# Side-chain recognition between a minibinder and glycine cleavage system H protein

Target, glycine cleavage system H protein from Flavobacteriales: MLIPKNHYYTENHLWLRKIGLYDFCVGITDFAQKEIGEIHLVEYMRQESIIGKENHFGAIHGINKTFSLVAPCEFQIVEMNENVAVKPSHINTDPYNSWFFILSTHISTNEFLTCEEYLQITK

Starting minibinder, 66 residues: RPGPKLRWKSVRVTVEPGRPQAVTLVAEDGTEHTATSRAEARALLELFSDWGLAHIREFFDALYGR

Predicted complex (target, then binder):
Amino acid sequence: MLIPKNHYYTENHLWLRKIGLYDFCVGITDFAQKEIGEIHLVEYMRQESIIGKENHFGAIHGINKTFSLVAPCEFQIVEMNENVAVKPSHINTDPYNSWFFILSTHISTNEFLTCEEYLQITK
Amino acid sequence: RPGPKLRWKSVRVTVEPGRPQAVTLVAEDGTEHTATSRAEARALLELFSDWGLAHIREFFDALYGR
Repeated sequence: MLIPKNHYYTENHLWLRKIGLYDFCVGITDFAQKEIGEIHLVEYMRQESIIGKENHFGAIHGINKTFSLVAPCEFQIVEMNENVAVKPSHINTDPYNSWFFILSTHISTNEFLTCEEYLQITK
Repeated sequence: RPGPKLRWKSVRVTVEPGRPQAVTLVAEDGTEHTATSRAEARALLELFSDWGLAHIREFFDALYGR
């Protein structure tokens, strides 16, 4: 199971990669895509939506289960990744390069899990 | 004449084996609008205001090409 060290994680199986002062690329982990299975439906919220902590901001449906994308903190959605949505199999084959959204938040990265902490919850 | 144009809230992309790819716009009023082809996509977009549509057009361009 792959868990890159240069990413942050959430208990809801999101990864975040910092790309600016307040901006992150966000996707689902290799653990999550394996549990979901072959993905056949992706839902995205409208760009510029403000998403509150614990609110639903998207969904991924695969052959095994539906995965709800739940906000780990308050954030703004900066951009949706249309190319991933139209070829969702890339999430299954290359999850850490298949970002769903670019998100903006002022929340400290200390609020997210490290690779080591995330590994513990996947056991 | 149609009433006020819709505003989209979310987009779903469906890719199922043996079926055409579908893009569904969920409007702020909760109604769902689905396109399965470039022609249907163009017709569907006429129901929506230009507010925030740039990304939806990019979804259709990614799916069907320009």

In the starting model, the binder's first strand paired with target residues H40 to R46 through backbone hydrogen bonds from K9, V11, V13 and V15. Its second helix lay against target M80, E82, A85 and V86. Every effect on binding described here came from a calculation on modelled structures, and nothing was measured experimentally.

Each mutant was compared with its parent, the best design up to that point. Target residues are identified as such, and all others belong to the binder.

## The acidic patch and the paired strand

E58R, in the second helix, was predicted to be beneficial. The original glutamate had placed a negative charge beside target E82. Arginine kept the packing against that residue and formed salt bridges with target E79 and E82, so the gain probably came from exchanging repulsion for attraction. This mutant became the parent.

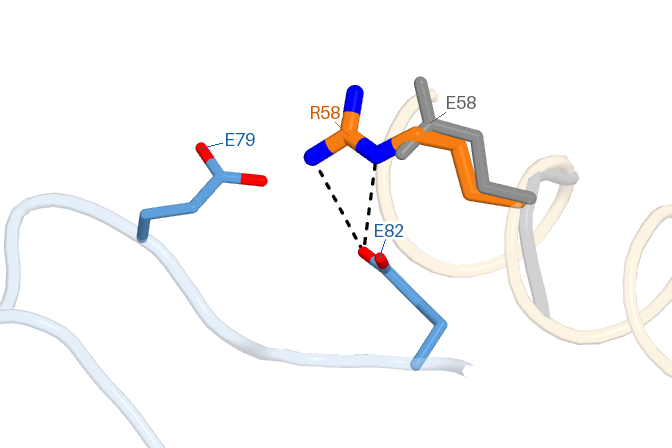
E58R beside target E79 and E82, with the old side chain in gray, the new one in orange and target residues in blue. The close-ups each come from a single predicted structure, whose polar contacts are dashed; the text counts only contacts that most of the models share.

V11N, in the first strand, was predicted to be strongly deleterious. Valine had both paired with the backbone of target Y44 and packed against that residue, whereas the mutant could not be placed reliably on the target. Asparagine is polar and a poorer strand former, and either property may have unsettled the pairing.

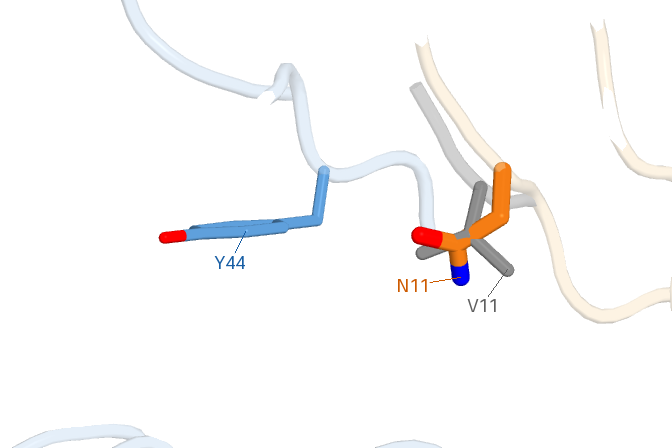
V11N and target Y44.

The prediction for the neighbouring mutation S10D was also strongly deleterious. Serine had rested against target M45, and with aspartate no dependable binding geometry emerged. A carboxylate here might be repelled by nearby target E43, although no contacts were available to confirm this.

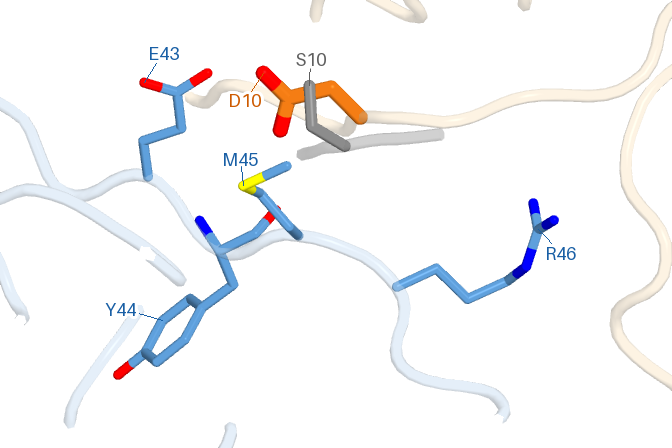
S10D laid onto the parent's pose, with target E43, Y44, M45 and R46.

The double mutant W8E/A62L was predicted to be highly deleterious. In the parent, loop residue W8 lay against target R46 and hydrogen-bonded to it through the backbone, while helical A62 touched target V86. The mutant's position on the target was uncertain. Loss of a nonpolar loop contact and crowding under the helix were both plausible causes, but could not be separated.

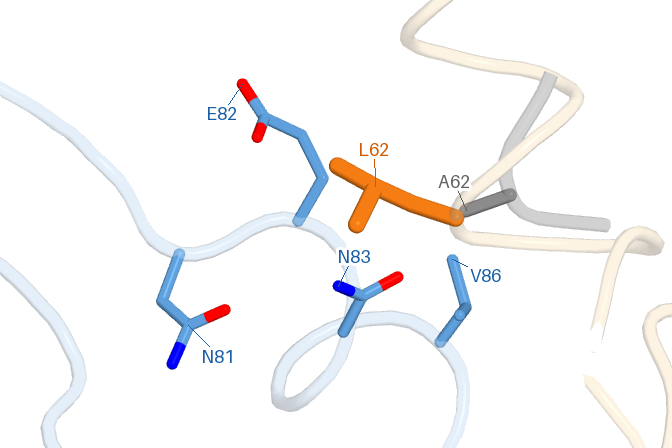
A62L superimposed on the parent's pose, with target N81, E82, N83 and V86.

K9L/R12E likewise had a strongly deleterious predicted effect. Within the strand, K9 had paired with the backbone of target R46, and R12 had lain across target L41 and E43. No trustworthy complex was obtained for the mutant. Reversing the charge next to target E43 may have introduced repulsion, though neither mutation was examined alone.

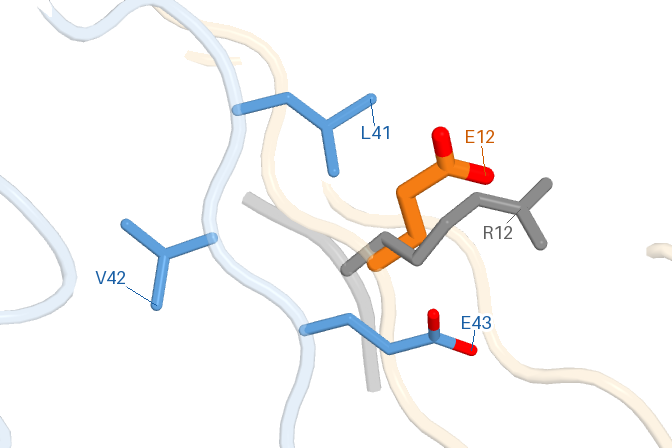
R12E laid onto the parent's pose, with target L41, V42 and E43.

## The surface around target Y44 and M45

W51E/H55F, a pair of helix mutations, was predicted to be beneficial. W51 had packed against target R46 and E48, and the glutamate made no lasting contact. At position 55, histidine had touched target M80, while phenylalanine reached target Y44 as well. Broader nonpolar packing may have outweighed the lost tryptophan contacts, but the gain could be assigned only to the pair. Both mutations were carried forward.

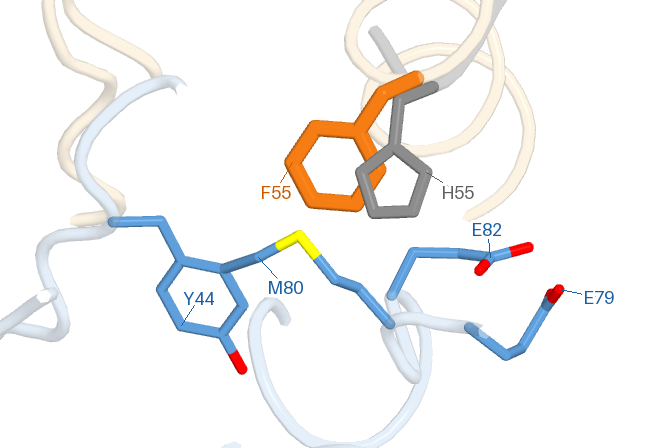
H55F among target Y44, E79, M80 and E82.

S10A was neutral in the prediction and was not retained. Alanine preserved the contact with target M45 but gave up serine's hydrogen bond and packing with target E43, which formed a salt bridge with binder R12 instead. The hydroxyl therefore appeared dispensable. Taken with S10D, this suggested that a small, uncharged side chain was sufficient.

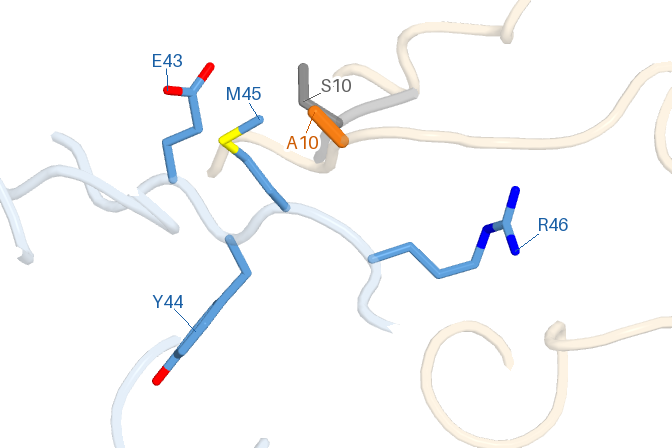
S10A with target E43, Y44, M45 and R46.

## Target V86 and the ends of the strand

Shortening a helix side chain with L63A was predicted to be beneficial. Alanine still touched target V86, as leucine had, and binder loop residue Q21 now reached it too. The smaller residue may have allowed the binder to settle more closely around this valine. L63A joined the parent.

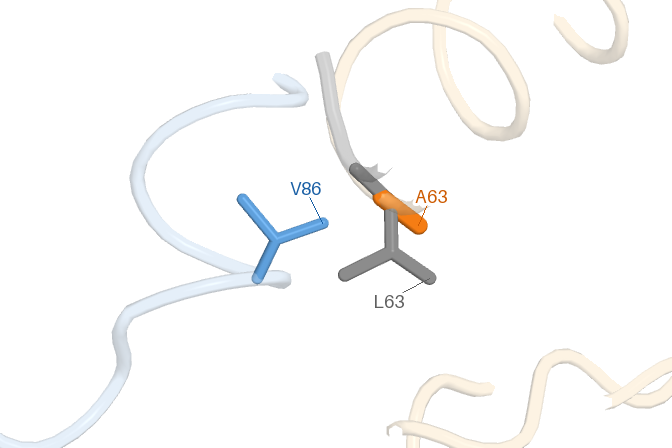
L63A and target V86.

For V15D, the predicted effect was deleterious. Aspartate retained both the backbone pairing with target H40 and the packing against target P88, so the contacts alone did not explain the loss. One likely cost was partly removing a charged group from water beside a nonpolar proline ring.

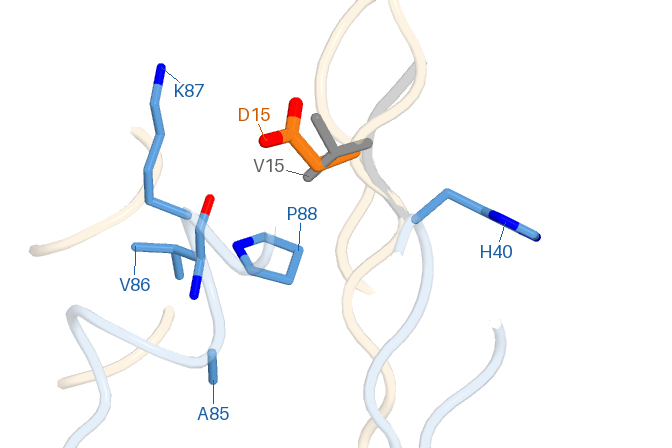
V15D with target H40, A85, V86, K87 and P88.

The loop mutations W8L/Q21I were together predicted to be beneficial, and both passed into the parent. Leucine preserved tryptophan's backbone hydrogen bond and packing with target R46, while isoleucine took glutamine's place against target V86. Binder V15 also gained contact with that valine, and K9 and F55 with target M45, although F59 left target A85. A more hydrophobic cover for target V86 was a reasonable explanation, but neither mutation was isolated.

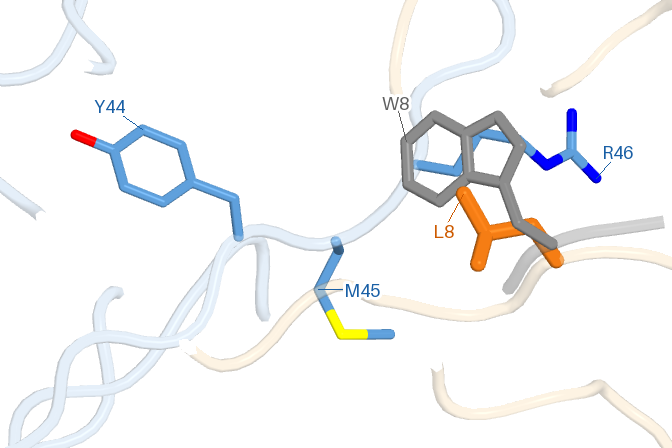
W8L beside target Y44, M45 and R46.

## Side chains along the strand and the helix face

S10N/A62R was predicted to be strongly deleterious. Asparagine reproduced serine's contacts with target E43 and M45. Arginine kept alanine's contact with target V86, extended to target E82 and hydrogen-bonded to target N83. Meanwhile F55 lost target Y44 and M45, suggesting that the new polar interactions came at the expense of nonpolar packing.

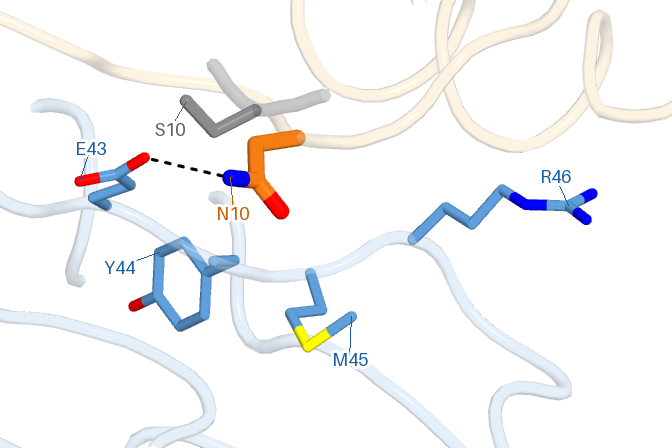
S10N with target E43, Y44, M45 and R46.

A strongly deleterious effect was also predicted for V11F. The backbone pairing with target Y44 survived, and the ring added packing against target Y44 and M80. However, S10 lost its hold on target E43, and K9 no longer touched target M45. The larger side chain may have wedged this part of the strand out of position.

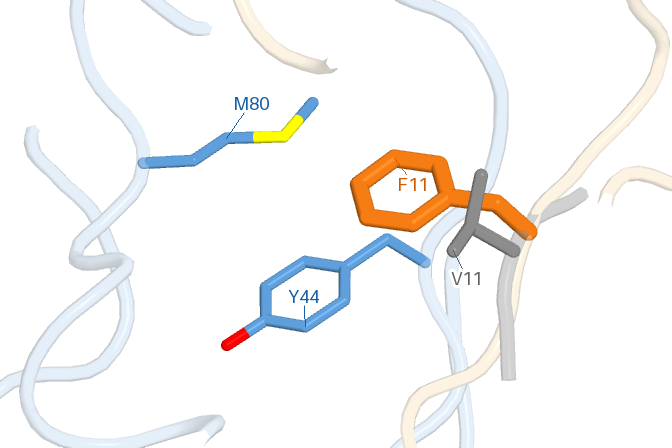
V11F with target Y44 and M80.

T14W, further along the strand, was predicted to be neutral. Threonine had only grazed target H40 and L41, whereas tryptophan packed against both. The added contact brought no evident advantage, and the parent kept threonine.

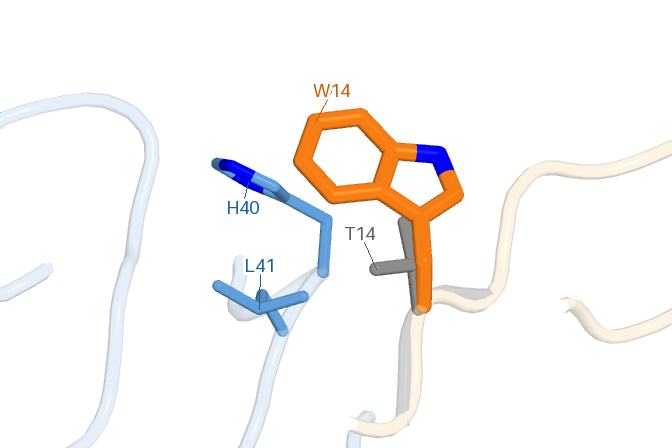
T14W beside target H40 and L41.

The combination V15L/S37T was computed to be deleterious. Leucine maintained the backbone bond to target H40 and the contact with target P88, but lost valine's contact with target V86. V13 also parted from that residue, and the salt bridge from binder E28 to target R46 disappeared. Loop position 37 made no persistent target contact in either form, which pointed to a poorer fit at position 15 without excluding an indirect effect of S37T.

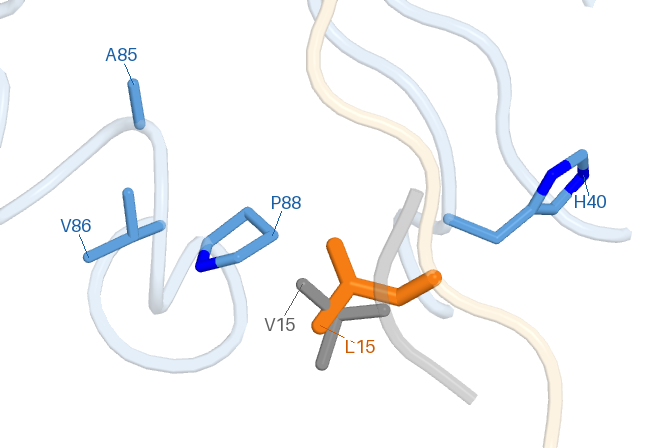
V15L with target H40, A85, V86 and P88.

On its own, A62R was predicted to be strongly deleterious. Arginine again stayed against target V86 and added a hydrogen bond to target N83, but S10 lost target E43 and V13 lost target V86. This mutation was thus sufficient for a large penalty without S10N. The helix probably lay too close to the target to accommodate a long side chain, a reading also consistent with W8E/A62L.

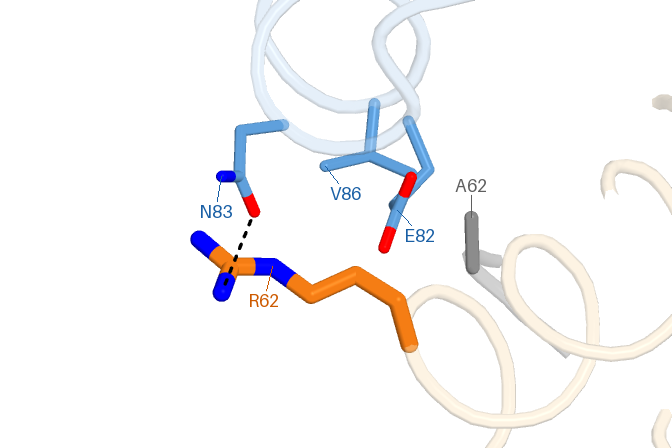
A62R with target E82, N83 and V86.

The strand mutant K9D/V13I was deleterious by prediction. Both positions kept their backbone pairing, with target R46 and V42 respectively, and isoleucine touched target A85 and V86 as valine had. Aspartate lacked lysine's packing against target M45, which also lost contact with binder F55. Reduced coverage of the methionine may have mattered, although crowding by isoleucine remained possible.

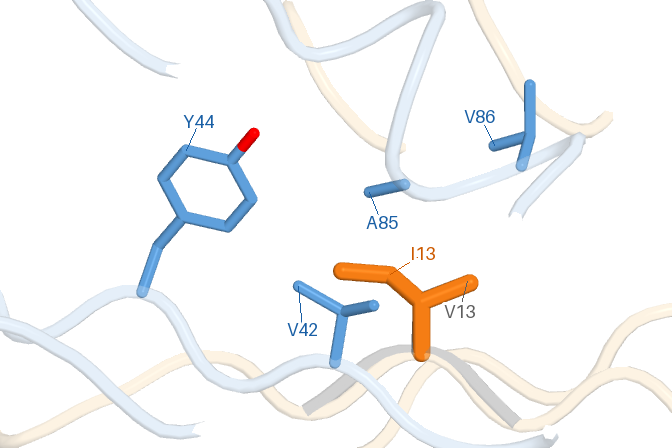
V13I among target V42, Y44, A85 and V86.

F55I was predicted to be deleterious. Phenylalanine had spanned target Y44, M45, R46 and M80, whereas isoleucine reached only target M80, as histidine had before H55F. Hydrophobicity alone seemed insufficient here, and the breadth of the phenyl ring probably let the helix bridge the two target strands.

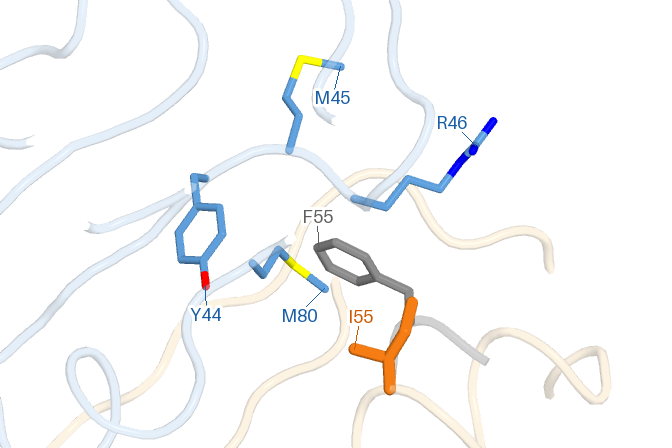
F55I with target Y44, M45, R46 and M80.

Truncation by V11A was predicted to be strongly deleterious. The backbone bond to target Y44 remained, and no change in contacts accounted for the penalty. Since asparagine and phenylalanine had also fared badly, valine probably supplied a particular combination of moderate size, nonpolar surface and preference for strand geometry.

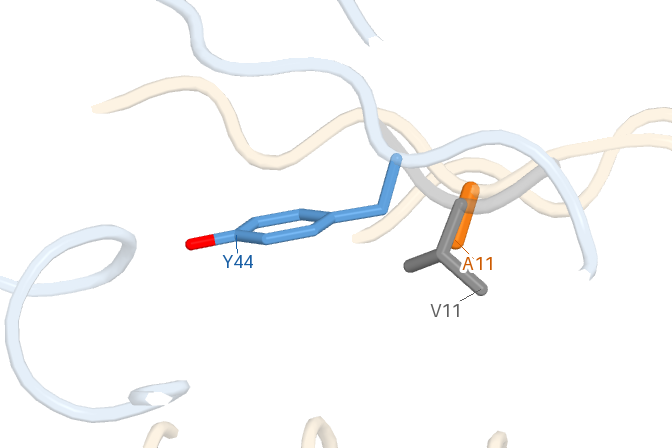
V11A and target Y44.

## The assembled interface

The best design carried W8L/Q21I/W51E/H55F/E58R/L63A. Its interface was modelled with confidence, and its predicted binding was far better than that of the starting design.

Final sequence: RPGPKLRLKSVRVTVEPGRPIAVTLVAEDGTEHTATSRAEARALLELFSDEGLAFIRRFFDAAYGR

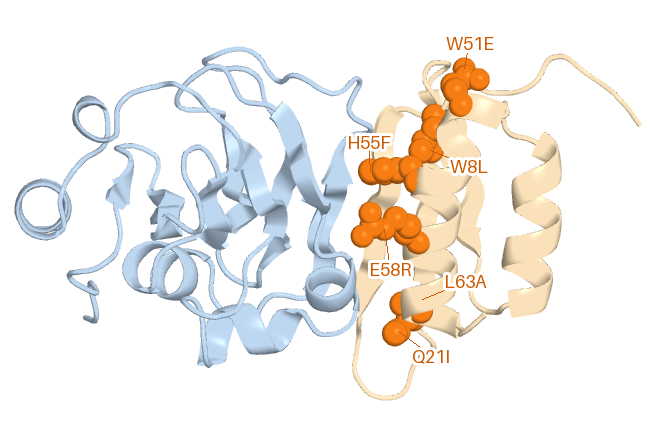
The whole final complex, with the target in pale blue, the binder in pale orange and side chains that differ from the start as orange spheres.

The predictions favored a binder strand paired with target H40 to R46 through positions 9, 11, 13 and 15. Valine was preferred to every alternative tried at 11 and 15. Position 10 accepted serine or alanine, while K9, R12 and V13 were supported only by double mutants. Every mutant that placed an acidic residue in this strand, at 9, 10, 12 or 15, was predicted to bind less well.

On the helix, the models favored phenylalanine at 55 across target Y44 and M80, arginine at 58 facing target E79 and E82, and alanines at 62 and 63 beside target V86. The aliphatic loop residues L8 and I21 were favored as a pair. The features to avoid were negative charge near the target's glutamates and bulk at positions 11 and 62, where larger side chains gained contacts of their own while others were lost across the modelled interface.